The starting design was an antibody Fv set against a largely helical face of a putative sigma factor from Clostridium.

Target: MISQGKLIEGMLNDYIDLENSIKNLELDIEELENYYVGISSISMGEKSSHTYKINRPTENEVLSKEEKITRLRELKRSNEIRKERIDNALNVLSDNERDVIYFKYLKYRNKSWCFVAKQMDLSEAWVRRLRDKAIDKMIPIVYPGKNELSRKIISL

Starting Fv: VH: EVQLVQSGAEVKKPGESLKISCKGSGYDFTKGGLGWVRQMPGKGLEWMGLIYFYRLSTEYSPSFQGQVTISADKSITTAYLQWSSLKASDTAMYYCARASIDSSELLASWGQGTLVTVSS VL: DIVMTQTPLSSPVTLGQPASISCRSSQSLVEYTGNTLLSWLQQRPGQPPRLLIYEVSNRASGVPDRFSGSGAGTDFTLKISRVEAEDVGVYYCMQDGDDPYTFGGGTKVEIK

A model of the two together, with the target as the first chain:
């Protein structure tokens, strides 16, 4: 069984990918929106160079494109919510605890304890202890009893 | 050799201020922190708080928050415990202790203690 | 705050015989990494405390092997296999897994 602390550590290891996913989803949405502009340009060019056969998006194609954009926005918002939950948990940490999490997980992916210790000019023992305290503090923020109930409500 | 040398015993009256010290030598204090522990006469040990030399940040036990000030001077490797207005109930032995550089030996080195007596 | 309860309050022991001290925490001392942050301290009369055992069972530097720690979760034991005269003093358990750090009330070991 994976402990809640191990799950949080996994979320922290994935934080950079989560940020990049949000950015890429935004680009995907922009690309689909510009496809509509590109089809209009092609349709105008085809009218100029060919008879009455204009290749316009059908009503079903437009609905499918809008459905895709909606799904992408939903996924983007889902990822934003996941990131915000991590950010909320980081806010309860002391400055030293937050610095350890930052250097260990958030600035670069999963750096060695030697690297983190050098960045903070602390012993490896101290930075490990600070990380452990940080994750213990994050557990009730990410997995609270009342918010556990609200997450059950949402999942219905 | 790691040593923590505390300032001498104090006899004070209620309402007076006091600042006691703990000077460390024999290791790199900048890699860790120092903690303070109270022992009231005939009683057990109580954790008061900790100062990290990294950013000179402090962590207080809730029962001591606002009651004392923990500080340090990194340049002379010295930590301090300070009262703005002493009470008779502050009469106790005060120990400083080094947070171990090894993660597994918190409080591995202790100062000799500073006896503070507050009486009218 | 995690409450640390020690028993007995006093442990008179015949020289050369074993002593056993119990410590109970009000909640688990196990971190998410699996480490258990329970230490034992010795305070000889008129002296500052001394670290004996860290992380339940590991002896600190210079501590004789007659001292051993055991336990899990919320229940912990310090054992002295053969009590010597120099072992007289008060023994404290301590947790540093949750803020604030807390100590047990102490167990006085003395020679009968």
């Amino acid at each position: 069984m994976i402990s809640q602390g191990k799950l949080i550590e996994g979320m922290l290891n994935d934080y950079i990918d989560l940020e990049n996913s949000i950015k890429n989803l935004e680009l995907d949405i922009e690309e689909l929106e510009n496809y509509y502009v590109g089809i209009s340009s092609i349709s105008m060019g085809e009218k100029s160079s060919h008879t009455y056969k204009i290749n316009r998006p059908t009503e079903n194609e437009v609905l499918s494109k809008e459905e895709k954009i909606t799904r992408l926005r939903e996924l983007k918002r889902s990822n934003e919510i996941r990131k915000e939950r991590i950010d909320n948990a980081l806010n309860v940490l002391s400055d030293n605890e937050r610095d350890v999490i930052y250097f260990k997980y958030l600035k670069y992916r999963n750096k060695s304890w030697c690297f983190v210790a050098k960045q903070m000019d602390l012993s490896e023992a101290w930075v490990r202890r600070l990380r452990d305290k940080a994750i213990d503090k994050m557990i009730p923020i990410v997995y609270p009893g009342k918010n556990e109930l609200s997450r059950k409500i949402i999942s219905l | 050799e790691v040593q923590l040398v505390q300032s001498g015993a104090e006899v004070k009256k209620p309402g007076e201020s006091l600042k006691i010290s703990c000077k460390g030598s024999g290791y790199d204090f900048t890699k860790g922190g120092l903690g303070w522990v109270r022992q009231m006469p005939g009683k057990g040990l109580e954790w008061m708080g900790l100062i990290y030399f990294y950013r000179l940040s402090t962590e207080y036990s809730p029962s001591f928050q606002g009651q004392v000030t923990i500080s340090a001077d990194k340049s002379i490797t010295t930590a301090y415990l300070q009262w703005s207005s002493l009470k008779a109930s502050d009469t106790a032995m005060y120990y400083c202790a080094r947070a171990s550089i090894d993660s597994s030996e918190l409080l591995a080195s202790w100062g000799q203690g500073t006896l503070v007596t507050v009486s009218s | 705050d995690i409450v640390m309860t020690q028993t007995p309050l006093s442990s008179p022991v015949t020289l050369g015989q074993p002593a056993s001290i119990s410590c109970r925490s009000s909640q688990s001392l196990v971190e998410y990494t699996g480490n258990t942050l329970l230490s034992w301290l010795q305070q000889r009369p008129g002296q500052p405390p001394r670290l004996l055992i860290y992380e339940v069972s590991n002896r600190a530097s210079g501590v004789p092997d007659r001292f051993s720690g055991s336990g899990a979760g919320t229940d912990f034991t310090l054992k002295i296999s053969r009590v010597e005269a120099e072992d007289v003093g008060v023994y404290y358990c301590m947790q540093d897994g949750d803020d604030p750090y807390t100590f047990g009330g102490g167990t006085k070991v003395e020679i009968k």

With each chain numbered sequentially, heavy-chain Tyr52, Ala99 and Leu106 gathered around target Trp126, while light-chain Tyr32 lay against target Gly5 and Ile135. Both chains also formed salt bridges with the target. All structures and outcomes here came from computation, not measurement. Each variant was built on the baseline, the best design up to that point.

## Variant 1

The heavy chain took tyrosine in place of Lys31, which had paired with target Asp121, and leucine in place of Tyr54, which had hydrogen-bonded to target Asp99. Predicted affinity turned out lower, and the baseline stood. No reliable pose emerged, but losing either polar contact could have been responsible.

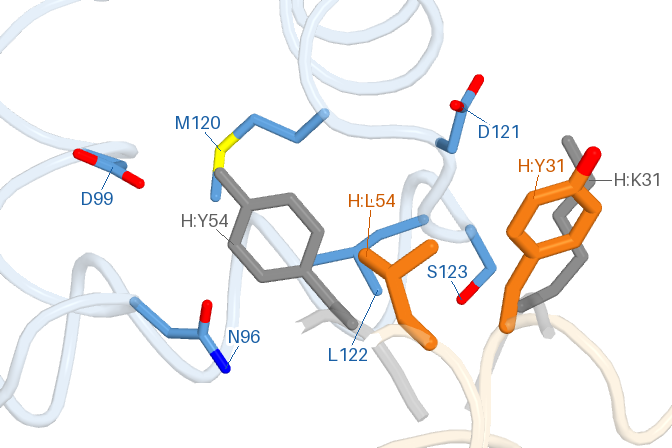
Heavy-chain tyrosine in place of Lys31 and leucine in place of Tyr54 near target Asp99 and Asp121, with old side chains gray, new ones orange and target residues blue. Dashes in these pictures mark polar contacts in a single prediction; the discussion ignores those that don't recur across predictions.

## Variant 2

Leucine in place of heavy-chain Lys31, the partner of target Asp121, accompanied phenylalanine in place of light-chain Tyr32, which had hydrogen-bonded to target Arg131. The prediction classed the pair as affinity-reducing. The pose was uncertain, and the missing charge or the missing hydroxyl may have mattered.

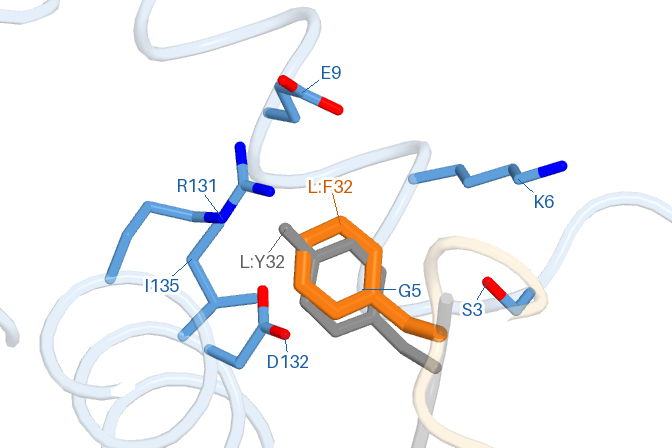
Phenylalanine in place of light-chain Tyr32, near target Arg131 and Ile135.

## Variant 3

Aspartate went in place of heavy-chain Leu106, which had rested against target Trp126. This amounted to a downgrade in predicted binding. No dependable pose resulted, though a carboxylate would probably pay to shed water beside an indole ring.

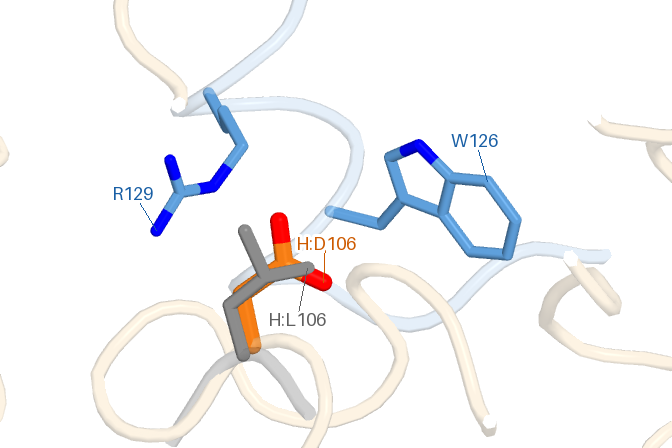
Aspartate in place of heavy-chain Leu106, near target Trp126 and Arg129.

## Variant 4

Leucine in place of heavy-chain Ser103, which had grazed target Ala125, came with tryptophan in place of light-chain Asp99, which had paired with target Lys133. Following these substitutions, modelled binding was reduced. The new contacts were unresolved, leaving loss of the salt bridge as one possible cause.

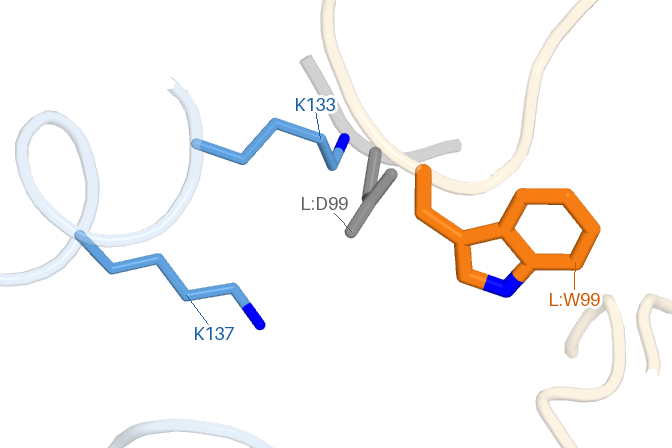
Tryptophan in place of light-chain Asp99, near target Lys133 and Lys137.

## Variant 5

Asparagine stood in place of light-chain Tyr32, which had touched target Gly5, Lys6, Asp132 and Ile135. Computed affinity came out lower. The complex could not be placed reliably, but a short amide probably could not cover the same surface as the ring.

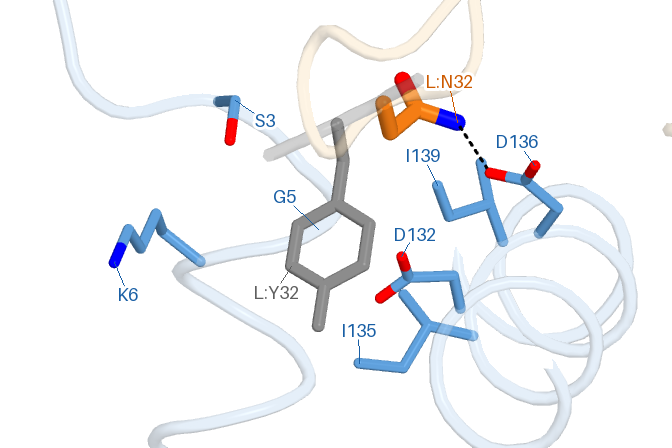
Asparagine in place of light-chain Tyr32, near target Gly5 and Ile135.

## Variant 6

The heavy chain received asparagine in place of Ala99, a CDR-H3 residue touching target Trp126. The prediction classed it as strongly affinity-enhancing, and it entered the baseline. Asn99 kept that contact and also reached target Arg129, suggesting that it filled space alanine had left empty.

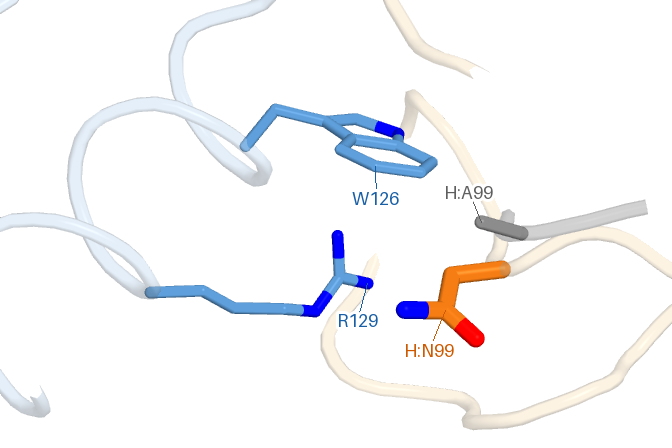
Asparagine in place of heavy-chain Ala99, near target Trp126 and Arg129.

## Variant 7

Tryptophan in place of light-chain Asp99 now appeared alone. In this baseline the aspartate sat near target Glu97 and bridged to target Lys133 and Lys137. The substitution was a large downgrade to predicted binding. No trustworthy pose emerged, but attraction to the lysines had presumably outweighed repulsion from the glutamate.

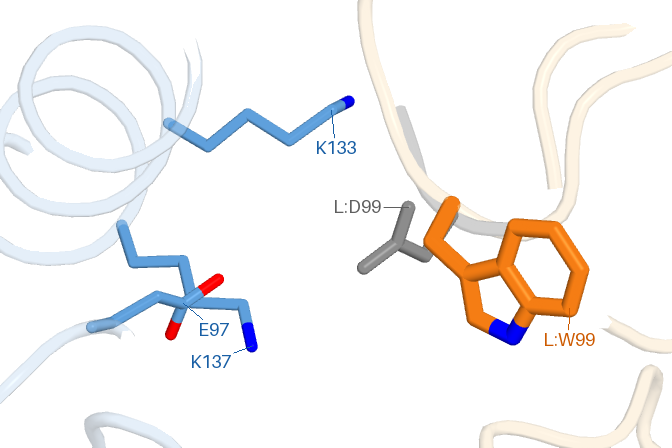
Tryptophan in place of light-chain Asp99, near target Glu97, Lys133 and Lys137.

## Variant 8

The light chain took tyrosine in place of Glu31, which had sat close to target Asp132 and Asp136, and phenylalanine in place of Gly97, which had made no lasting contact. Following these substitutions, predicted binding was enhanced, and both were carried forward.

Tyr31 lay against target Asp132, Lys133 and Asp136, and Phe97 also met Asp136. Light-chain Thr33 gained a hydrogen bond to target Asp132, and heavy-chain Leu106 regained contact with target Trp126. Relief of charge repulsion and added packing were both plausible causes, though neither substitution was tested alone.

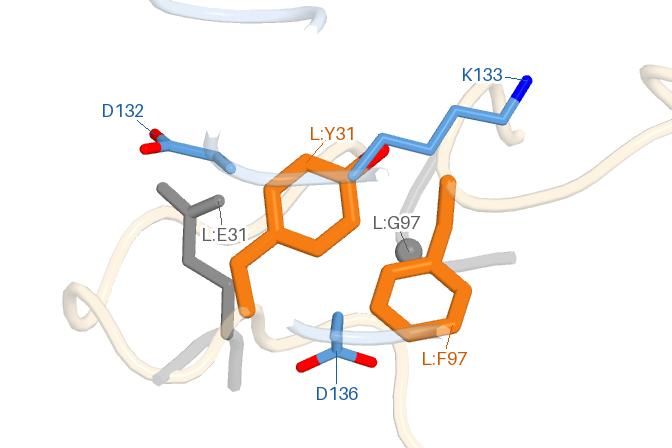
Light-chain tyrosine in place of Glu31 and phenylalanine in place of Gly97, near target Asp132, Lys133 and Asp136.

## Variant 9

Threonine in place of Tyr52 and isoleucine in place of Leu106 altered heavy-chain residues that had both touched target Trp126. Predicted affinity turned out about the same, so the baseline stayed. Thr52 met target Leu122 and Trp126, while Ile106 met target Arg129. Heavy-chain Arg55 gained a salt bridge to target Asp95, perhaps offsetting hydrogen bonds lost at target Arg129 and Asp132.

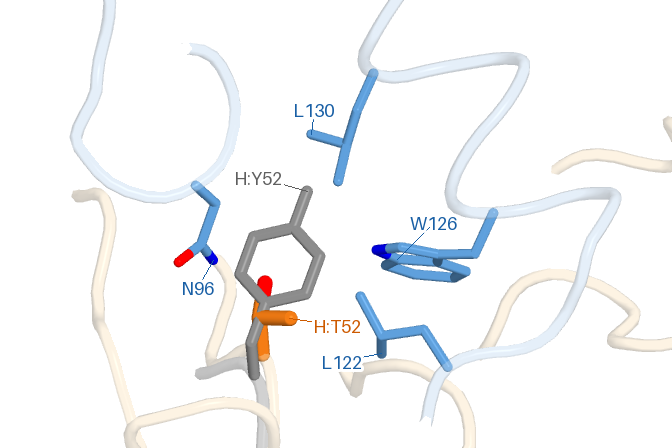
Threonine in place of heavy-chain Tyr52, near target Leu122 and Trp126.

## Variant 10

Tyrosine went in place of heavy-chain Arg55, which had formed a salt bridge with target Asp99. The computed classification was affinity-reducing. Tyr55 only brushed target Asn96, Gln119 and Met120, and neighbouring heavy-chain Tyr54 lost its hydrogen bond to target Asp99. That acid apparently preferred a positive partner.

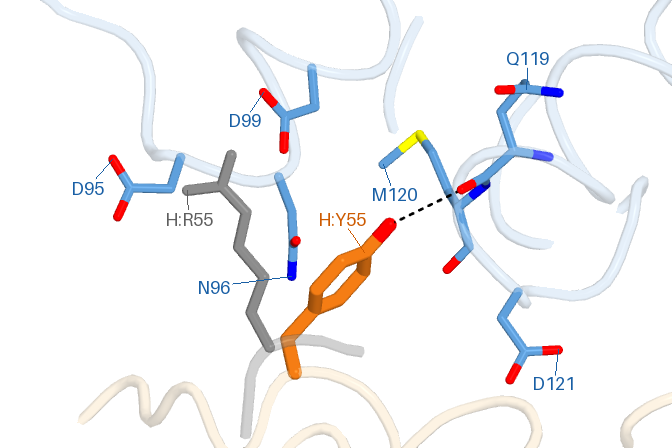
Tyrosine in place of heavy-chain Arg55, near target Asn96, Asp99 and Met120.

## Variant 11

Asparagine in place of heavy-chain Asp102, which had skimmed target Ala125, joined serine in place of light-chain Asp96, which had paired with target Arg129. Together they were roughly neutral for predicted binding and were not kept. Neither new residue held a contact. Light-chain Leu37 settled against target Arg129, but the contacts did not fully explain why losing the salt bridge cost so little.

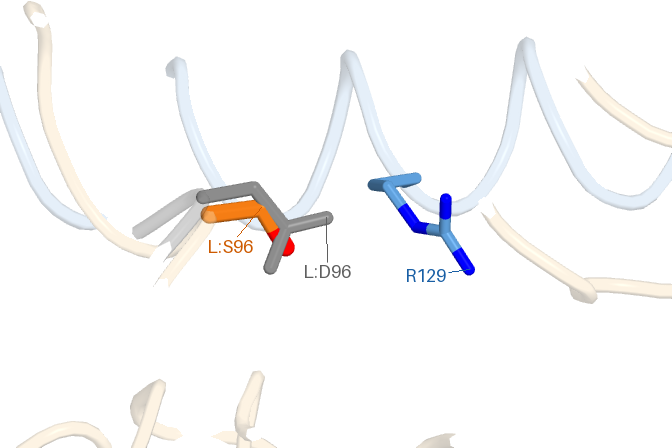
Serine in place of light-chain Asp96, near target Arg129.

## Variant 12

Arginine stood in place of light-chain Tyr32, which by now hydrogen-bonded to target Glu9 and Arg131 while lying against target Gly5 and Ile135. Following this substitution, modelled binding was sharply reduced. There was no reliable pose to inspect. Despite the acids nearby, a flexible cation was probably a poor substitute for the ring and its hydroxyl.

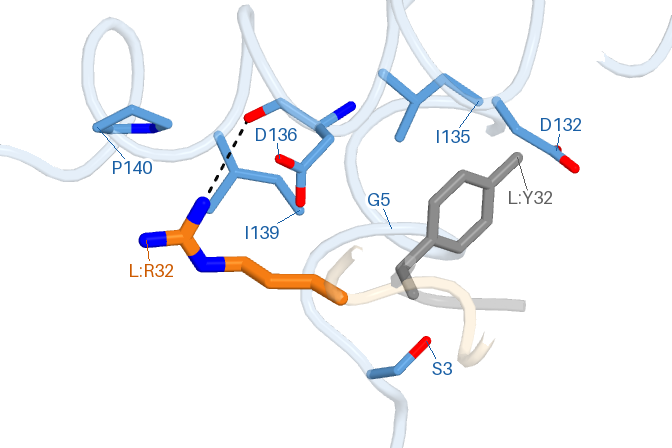
Arginine in place of light-chain Tyr32, near target Gly5, Asp132 and Ile135.

## Variant 13

The light chain received histidine in place of Tyr32, the partner of target Glu9 and Arg131, and tryptophan in place of Asp96, the partner of target Arg129. Predicted affinity turned out much lower. His32 kept much of the packing and hydrogen-bonded to target Asp136 but lost Glu9 and Arg131, while Trp96 found no stable contact. Either substitution, or both, could have caused the drop.

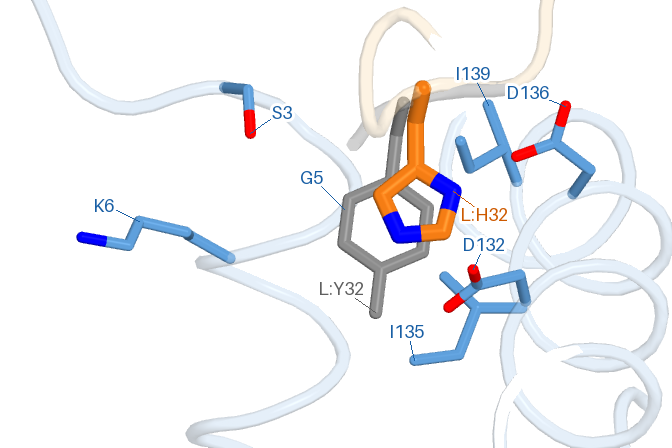
Histidine in place of light-chain Tyr32, near target Ile135 and Asp136.

## Variant 14

Leucine went in place of heavy-chain Gly33, a CDR-H1 residue without a persistent target contact. The prediction classed it as affinity-enhancing, and it joined the baseline. Leu33 rested against target Trp126, while heavy-chain Gly32 and Ser103 gained backbone hydrogen bonds with target Asp121 and Ser123, respectively. The leucine probably filled a gap beside the indole and helped seat the surrounding loops.

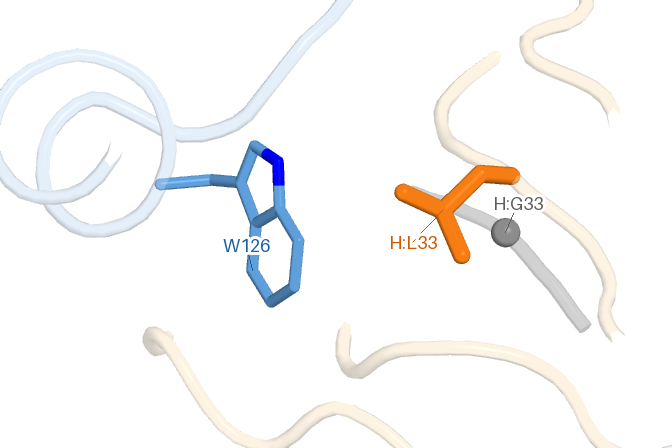
Leucine in place of heavy-chain Gly33, near target Trp126.

## Variant 15

Aspartate in place of heavy-chain Glu105, which had grazed target Trp126, accompanied histidine in place of light-chain Tyr32, still bonded to target Glu9 and Arg131. The pair was a downgrade to expected binding and was dropped. Asp105 remained marginal, while His32 again traded those hydrogen bonds for one to target Asp136. Histidine therefore seemed the likelier cause, although it was not isolated.

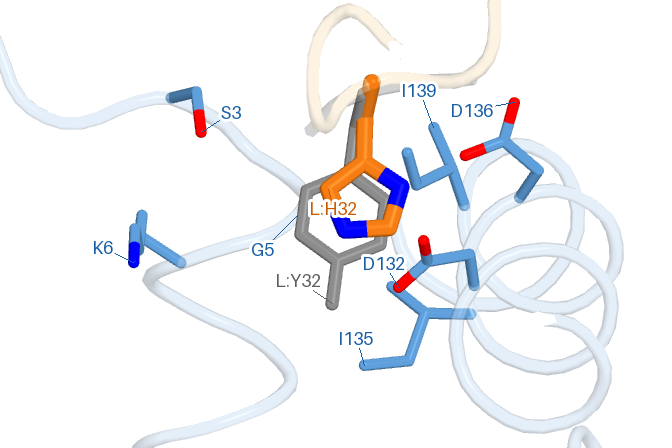
Histidine in place of light-chain Tyr32, near target Gly5, Asp132 and Asp136.

## The resulting design

The best design carried heavy-chain Leu33 and Asn99 with light-chain Tyr31 and Phe97. It was predicted to bind far better than the start, with a confidently modelled interface.

Final Fv: VH: EVQLVQSGAEVKKPGESLKISCKGSGYDFTKGLLGWVRQMPGKGLEWMGLIYFYRLSTEYSPSFQGQVTISADKSITTAYLQWSSLKASDTAMYYCARNSIDSSELLASWGQGTLVTVSS VL: DIVMTQTPLSSPVTLGQPASISCRSSQSLVYYTGNTLLSWLQQRPGQPPRLLIYEVSNRASGVPDRFSGSGAGTDFTLKISRVEAEDVGVYYCMQDFDDPYTFGGGTKVEIK

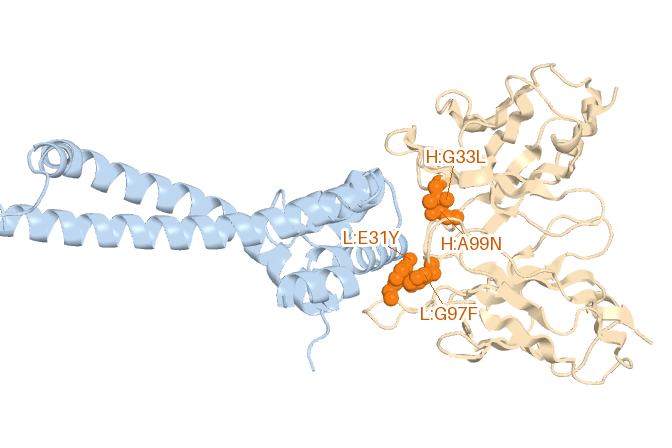
The whole final complex, with the target pale blue, the binder pale orange and side chains that differ from the start as orange spheres.

The predictions favored uncharged side chains fitted closely around target Trp126: leucine at heavy-chain 33, asparagine at 99 and a hydrophobic residue at 106. On the light chain they favored tyrosine at 32, which combined ring packing with hydrogen bonds, and every variant replacing it fared worse. Aromatics at light-chain 31 and 97 helped as a pair, though only Tyr31 kept a steady contact in the final model.

They also favored complementary charges, with heavy-chain Arg55 facing target Asp99 and light-chain Asp99 facing target Lys133. Support for heavy-chain Lys31 and Tyr54 came only from paired substitutions, and heavy-chain Tyr52 and light-chain Asp96 each tolerated a smaller polar residue within a pair. The things to avoid, on these predictions, were an acid at heavy-chain 106, aromatics at heavy-chain 55 or light-chain 99, and probably an acid facing target Asp132 and Asp136.